# Side-chain replacements in a minibinder against a bacterial rhodanese domain

The target is a bacterial rhodanese domain-containing protein, or possibly one domain of it, and the binder is a largely helical, 93-residue minibinder.

Target sequence: MRSILDAKTPVAVVDARTAQYDDGKRISGAISLPADSSTEAIEKALPDKNQLVVTYCSNLKCPASKILSEKLIEMGYKNVLKYPDGLEGWLQAGQPAAEASKPM

Starting binder: HFYAAFYKLLGFFGFDYNGLSKKEMFLQMFEMFRRNYVNKYDLTEKEISEYAAMHAFYNRIKAADEVSDEDIREMEEVFELMYEMIQRLKARQ

Here is the predicted structure of the unmutated complex.
């Protein structure tokens, strides 16, 4: 994950947590795209359906990442991966998170 | 060699490559790999990083009018990475 961000590969990392579970802390470079987003909001956030997209949420037990990834695939996004360890796994690996005041 | 690496992957998929250029063989193999393994399995962080690099190369090859001998050697390396990832994914089932 970190090497993907460092290599500047065109990847969209999206936080699938709904507002109830979103504490504002995010994998660095990620944007908020809750699993309950409308198709219009998704297309606005991810206008290129060939772009690599990685979805995540809180941890291994959080279903939001899978729900969003399945919706993206159904909408025609071709390169959708899940990061199942989520924000918790990212922080446990000692990786940097974005500041709480940077919503996207 | 390109064909040797390609044929190792055919053991997992089986598709008709008759009449395809090396570029087309690579693109179709990548798309089958994506559809049958990447889209179906949970990947580790390392595997996500590996896929991202392969995907970037795939996009560059897809956009290229011509492929060089160096591109063909890189296709061979990507085939080996696909093979290794498929084996790891299947072992986790």
């Amino acid at each position: 994950m970190r090497s993907i961000l460092d290599a500047k590969t065109p990847v969209a990392v999206v936080d699938a947590r709904t507002a109830q579970y979103d504490d504002g802390k995010r994998i660095s470079g990620a944007i908020s795209l809750p699993a309950d987003s409308s198709t219009e909001a998704i297309e606005k956030a991810l206008p290129d359906k060939n772009q690599l997209v990685v979805t995540y949420c809180s941890n291994l037990k959080c279903p939001a990442s899978k729900i969003l990834s399945e919706k993206l695939i159904e909408m025609g996004y071709k390169n959708v991966l899940k990061y199942p360890d989520g924000l918790e796994g990212w922080l446990q690996a000692g990786q940097p998170a974005a500041e709480a005041s940077k919503p996207m | 060699h390109f064909y040797a690496a390609f044929y190792k992957l055919l053991g997992f998929f089986g598709f008709d490559y008759n009449g395809l250029s090396k570029k087309e063989m690579f693109l179709q193999m990548f798309e089958m790999f994506r559809r049958n393994y990447v889209n179906k399995y949970d990947l580790t962080e390392k595997e996500i990083s590996e896929y991202a690099a392969m995907h970037a190369f795939y996009n560059r090859i897809k956009a290229a009018d011509e492929v060089s001998d160096e591109d063909i050697r890189e296709m061979e390396e990507v085939f080996e990475l696909m093979y290794e990832m498929i084996q790891r994914l299947k072992a986790r089932q």

The site spans the target's N-terminal stretch from M1 to V11, its N50, L52 and V54, and the segment from K78 to P84, which includes a strand. Target I73, W90 and Q95 complete it.

Every complex here is a model, and every binding outcome is a prediction drawn from those models, not a measurement. Replacements are always in the binder, and each mutant is compared with the baseline, the best design up to that point. The first baseline is the starting binder, which cannot be placed reliably on the target.

## N18K/E74L

This pair is predicted to improve binding and becomes the baseline. K18, in a binder loop, makes no lasting contact, while L74 in helix 4 only grazes target M1. Trading a charge for a hydrophobic side chain may suit that spot, but such sparse contacts explain little.

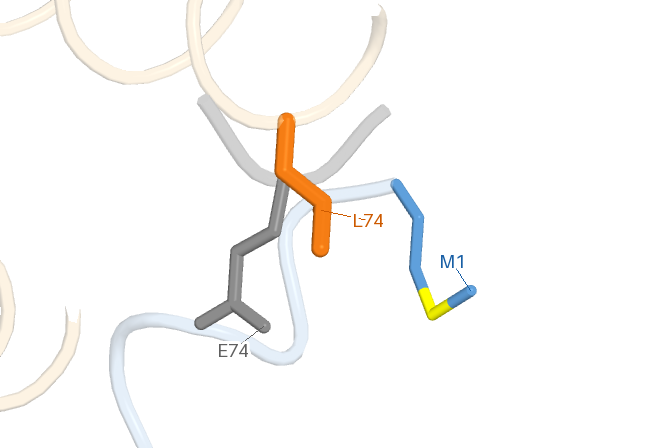
E74L near target M1, with the old side chain in gray, the new one in orange and target residues in blue. Only one of the repeated predictions is pictured each time, with dashes for its possible hydrogen bonds; the text goes by what most predictions agree on, which may be fewer bonds.

## K40W/S49Y

These replacements are predicted to impair binding, and the binder no longer docks convincingly. In the baseline, K40 in helix 2 brushes target K82, and S49 in helix 3 hydrogen-bonds to target K8. Either new aromatic ring could be too bulky for its position.

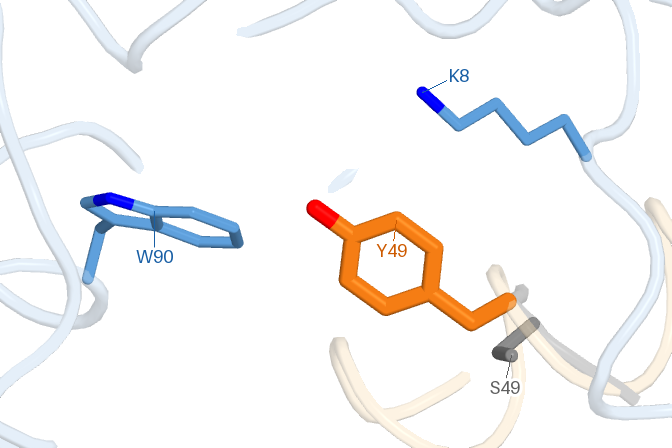
S49Y with target K8 and W90.

## R34K/F57I

The prediction for R34K/F57I is impaired binding, with no dependable placement. R34 in helix 2 normally lies against target K78 and N79 and hydrogen-bonds to N79, while F57 in helix 3 rests on target I4. Lysine keeps the charge but may not reproduce the reach and bonding geometry of arginine.

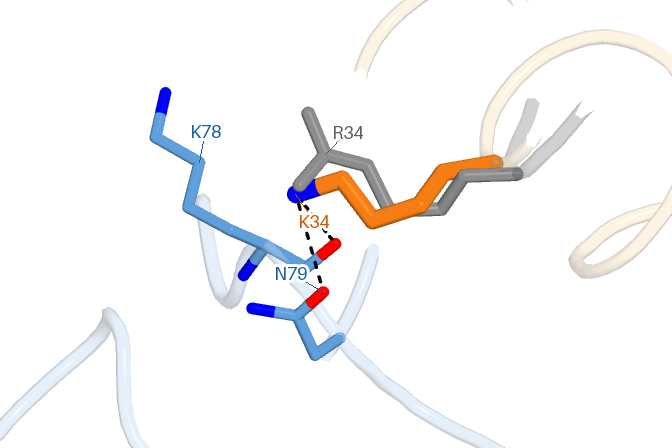
R34K with target K78 and N79.

## E50F/L81W

Binding is predicted to be impaired, and the pose becomes uncertain. Binder E50 in helix 3 leans on target L5, and binder L81 in helix 4 skims target R2, I4 and L5. Both face the same N-terminal patch, which may lack room for the added rings.

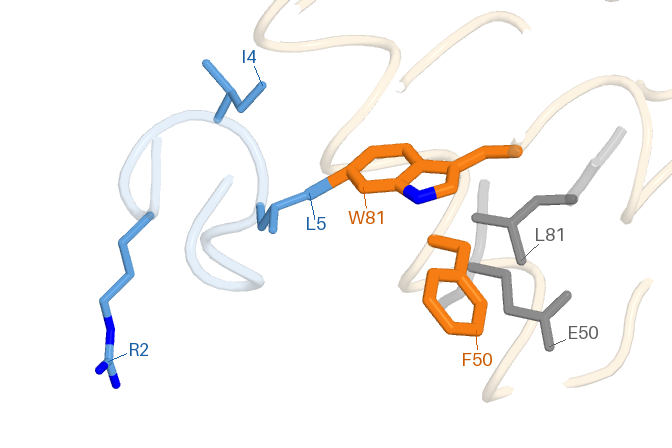
L81W and E50F with target R2, I4 and L5.

## A52S/F57I

Predicted binding is essentially unchanged, so the baseline stays. In helix 3, A52 lightly contacts target K8, T9 and L52, and serine makes similarly faint contacts with target I4, T9, V11 and L52. I57 gives up target I4, and binder E77 lets go of target M1. F57I can evidently be tolerated, which casts suspicion on R34K in the earlier pair.

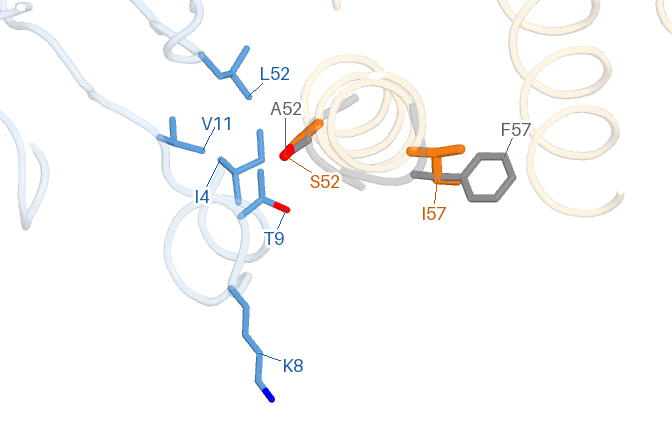
A52S and F57I with target I4, K8, T9, V11 and L52.

## L43V

This single replacement is predicted to improve binding greatly and is carried forward. Position 43 sits in the loop between helices 2 and 3. Like leucine, valine nestles against target L81, but it adds a backbone-to-backbone hydrogen bond with target K82.

Further hydrogen bonds form from binder N39 to the target V80 backbone, from the binder K40 backbone to target K82, and between the backbones of binder A52 and target T9. Binder E77 loses target M1. The shorter, beta-branched side chain probably lets the loop settle against the target strand.

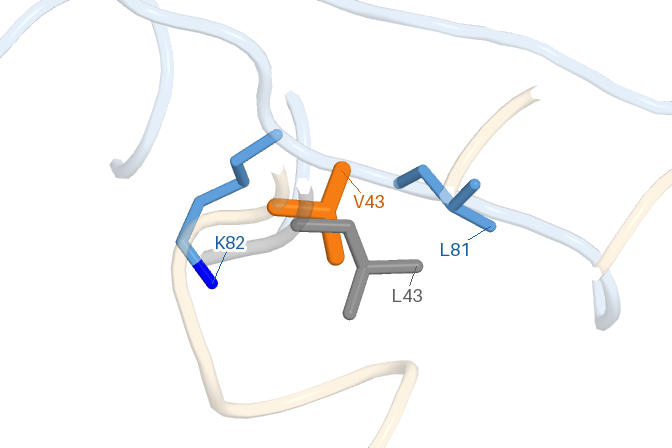
L43V with target L81 and K82.

## A52M/A53I

Enlarging these helix 3 alanines is predicted to impair binding severely. A52 lies against target K8 and bonds through its backbone to T9, whereas M52 contacts target T9 and L52 without that bonding. I53 keeps target L5 but loses K8. Binder S49 and H55 also lose their hydrogen bonds to target K8 and T9, respectively, as though the extra bulk pushes the helix away.

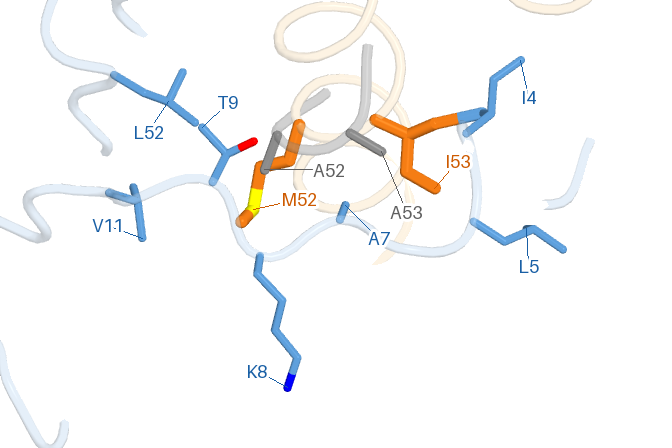
A52M and A53I with target I4, L5, A7, K8, T9, V11 and L52.

## V38A/E80D

Improved binding is predicted, and both replacements enter the baseline. In helix 2, the contact of V38 with target L81 fades to a light touch of V80 and L81. In helix 4, D80 loses the salt bridge that glutamate makes with target R2, and binder L81 also leaves R2. However, binder H55 gains contact with target L52 and a hydrogen bond to the target N50 backbone. Trimming may allow better seating, though neither replacement can be credited alone.

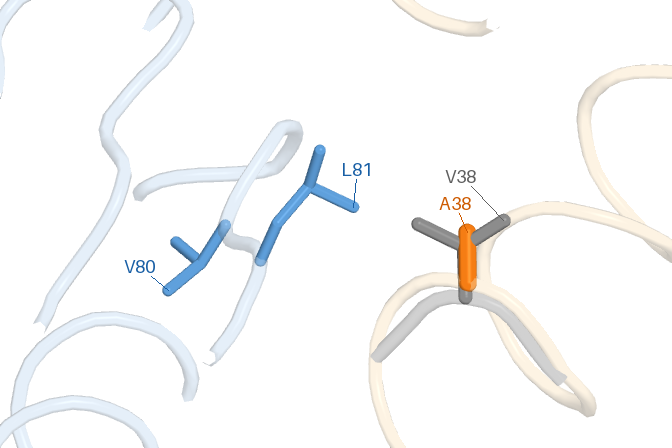
V38A with target V80 and L81.

## Y51H/L74A

This mutant is predicted to impair binding sharply. Y51 in helix 3 covers target L52, N79 and L81 and hydrogen-bonds to N79, while histidine retains only L81. L74, which in this baseline rests on target I4, loses that contact as alanine.

Binder R34 and N39 also lose their hold on target K78. New contacts from binder V43 to target Y83 and binder E45 to target Q95 apparently cannot make up for the lost coverage.

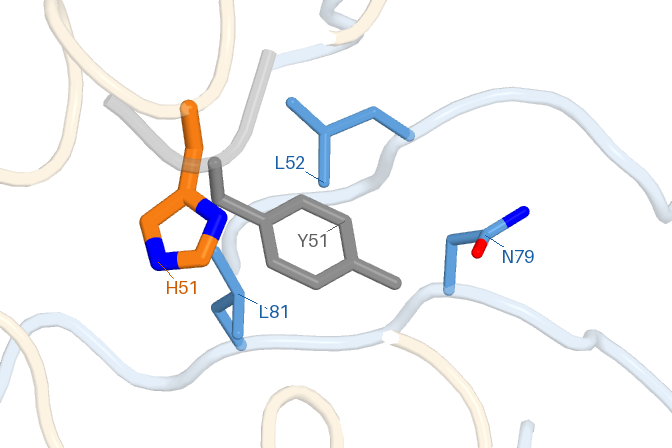
Y51H with target L52, N79 and L81.

## A53S

Adding just a hydroxyl is predicted to impair binding substantially. A53 tucks against target L5 and K8, but serine holds neither. Binder S49 and A52 lose target K8 too, and the backbone bond between binder A52 and target T9 disappears. A polar group probably fits poorly against the leucine and the lysine's hydrocarbon stem.

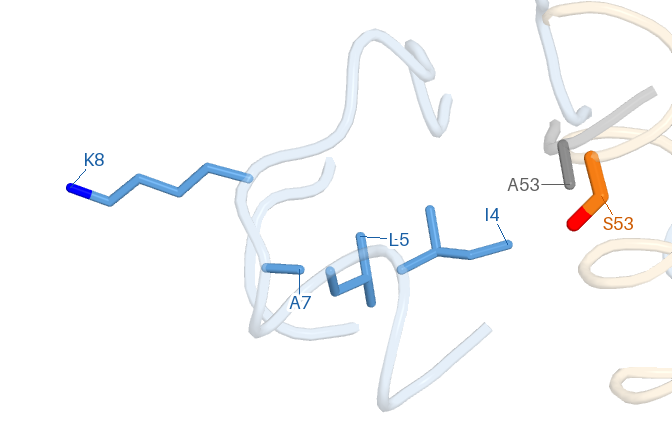
A53S with target I4, L5, A7 and K8.

## A38I/E45L

Here binding is predicted to be strongly impaired. I38 restores firm contact with target L81, and L45 in helix 3 reaches target Y83 as well as the W90 that glutamate already touches. Yet binder A53 loses target K8, binder H55 loses target L52, and binder E77 loses target R2. Local gains seem to cost the fit elsewhere, consistent with a preference for a small residue at 38.

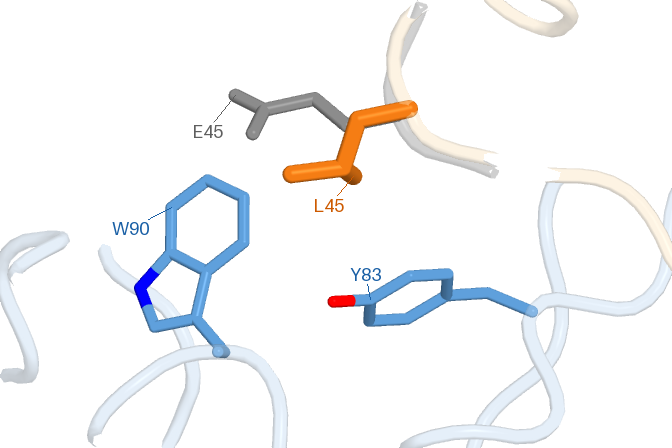
E45L with target Y83 and W90.

## E45L/A53S

The combination is predicted to impair binding. L45 again spans target Y83 and W90, and S53 keeps target L5 but not K8. Hydrogen bonds vanish between binder N39 and target K82, binder H55 and target N50, and binder E77 and target S3. The penalty is smaller than for A53S alone, so leucine may partly compensate.

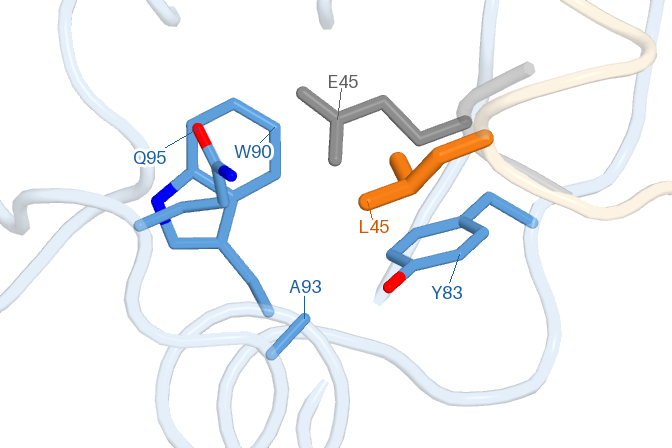
E45L with target Y83, W90, A93 and Q95.

## N39H/S49E

These two are predicted to impair binding. H39 in helix 2 preserves contact with target I73 and the backbone bond to K82, but loses asparagine's hydrogen bonds to the target K78 and V80 backbones. E49 lies against target K8 without serine's hydrogen bond, and no salt bridge appears. Binder R34 and A53 also lose packing. The compact polar originals probably match their partners' geometry better.

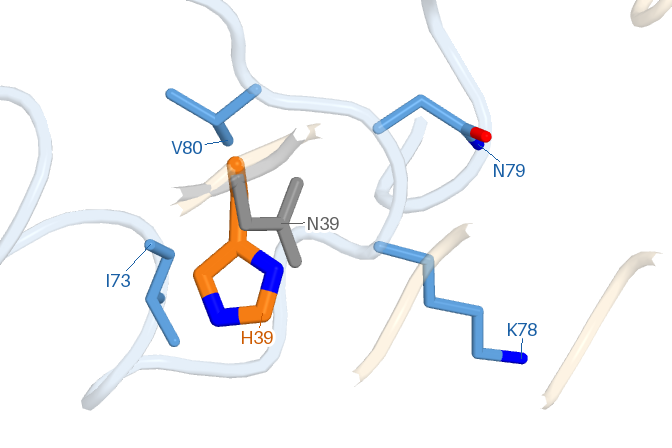
N39H with target I73, K78, N79 and V80.

## Y41N/F57L

Removing both aromatic rings is predicted to impair binding heavily. Loop position 41 only brushes target K82 as either residue, while L57 loses target I4. The wider damage may matter more: the backbones of binder N39 and K40 stop bonding to target K82, and binder S49 releases target K8.

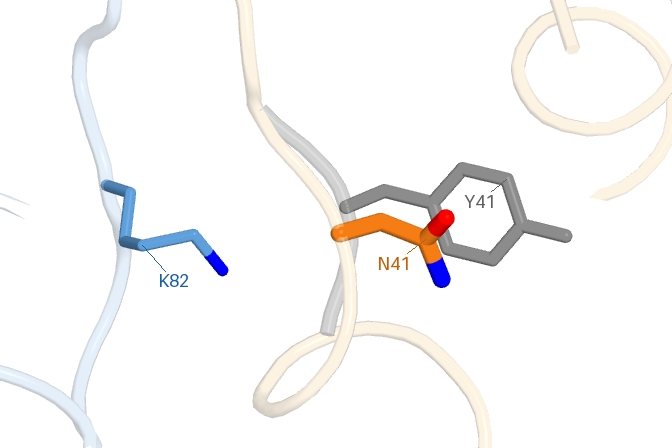
Y41N with target K82.

## F30Q/V43K

A large impairment of binding is predicted. Q30 in helix 2 loses phenylalanine's faint contact with target N79. K43 still reaches target L81, but its backbone no longer pairs with target K82, suggesting that lysine, like leucine, seats the loop less well than valine. Binder R34 swaps its bond to target N79 for one to the K78 backbone, and bonds from binder N39 to target K82 and binder S49 to target K8 are lost.

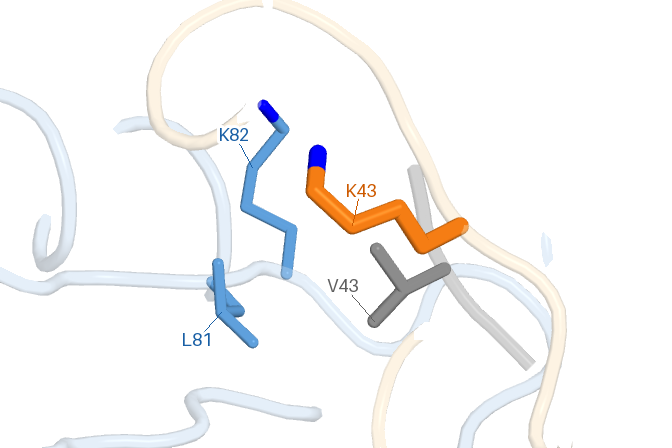
V43K with target L81 and K82.

## Y41N

On its own, Y41N is predicted to impair binding severely, so the earlier drop does not require F57L. Its light contact with target K82 persists, but the backbones of binder N39 and K40 again lose their bonds to that residue, and binder R34 shifts its bond from target N79 to K78. Tyrosine may support the loop's shape, a role that direct target contacts would not reveal.

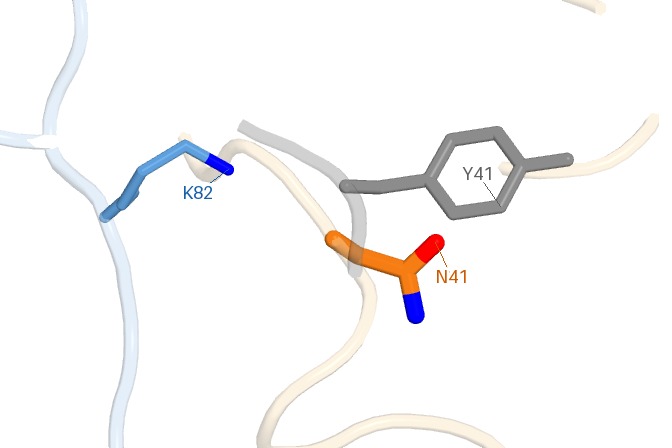
Y41N with target K82.

## D42G/V78A

This pair is predicted to improve binding and joins the baseline. Loop residue D42 forms a salt bridge with target K82 and rests on P84, while glycine only skirts both. In helix 4, A78 retains just a trace of valine's contact with target I4.

Binder R73 now bonds to the target R2 backbone, and binder L74 and E77 settle against target S3. Binder H55 loses its bond to target N50, and E77 gives up target R2 and its bond to the S3 backbone. A more flexible loop or a closer helix 4 could explain the net gain.

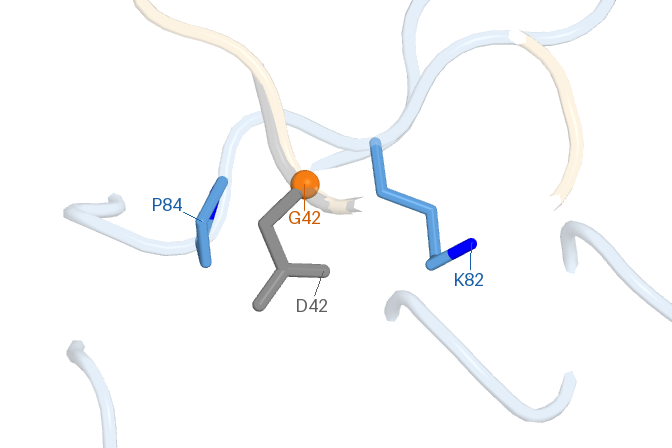
D42G with target K82 and P84.

## K90L

Predicted binding stays about the same, and the replacement is not kept. Neither lysine nor leucine at this helix 4 position makes persistent contact with the target.

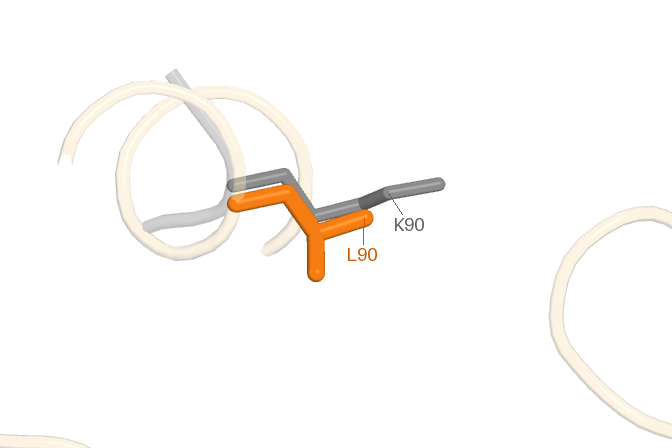
K90L, with no target residue close enough to be drawn.

## I48A/E77K

These replacements are predicted to impair binding drastically. I48 in helix 3 fills a hydrophobic patch of target V54, L81 and Y83, whereas alanine scarcely reaches L81. E77 in helix 4 contacts and hydrogen-bonds to target S3 and I4. Lysine does neither, as might be expected when an acceptor becomes a donor. Binder A52 also detaches from target K8 and T9. Either replacement could account for the drop.

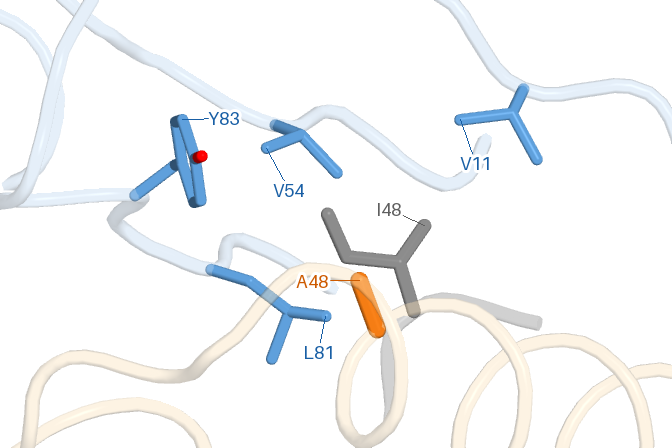
I48A with target V11, V54, L81 and Y83.

## What the predictions favor against this target

The best design overall carries N18K/V38A/D42G/L43V/E74L/V78A/E80D. It has a confidently modelled interface and is predicted to bind far better than the starting binder.

Final binder: HFYAAFYKLLGFFGFDYKGLSKKEMFLQMFEMFRRNYANKYGVTEKEISEYAAMHAFYNRIKAADEVSDEDIRLMEEAFDLMYEMIQRLKARQ

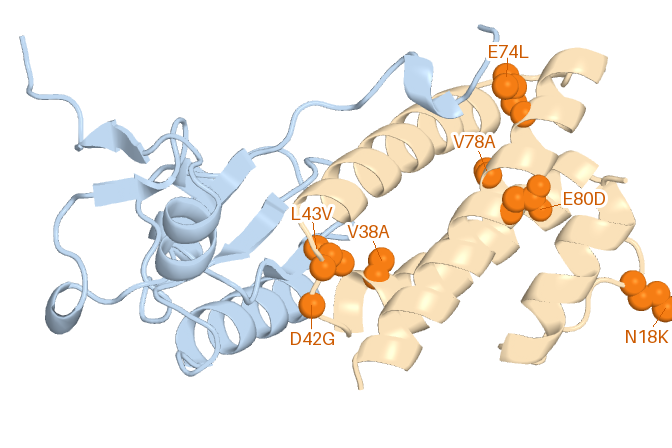
The whole final complex, with the target in pale blue, the binder in pale orange and side chains that differ from the start as orange spheres.

Along target K78 to Y83, the predictions favor close backbone hydrogen bonding. That means compact, beta-branched V43 in the binder, the amide of N39 facing the target backbone, and aromatic Y41 as likely loop support. Binder I48 and Y51 supply hydrophobic bulk around target L81, while R34, Y51 and H55 hydrogen-bond to target N79.

At the target's N-terminal stretch, the models favor small side chains at binder 49, 52 and 53, with nonpolar alanine especially important at 53. Binder L74 covers target I4, and E77 provides hydrogen-bond acceptors for target S3 and I4. Many of these preferences come from paired replacements, so the firmest evidence concerns binder positions 41, 43 and 53.

The predictions argue against adding bulk at binder 38, 52 or 53, crowding the interface with new aromatic rings, or shrinking 48 and 51. Salt bridges to target R2 and K82 appear expendable, and an extra local contact seems a poor trade whenever it disturbs the backbone bonds to target K82 and T9.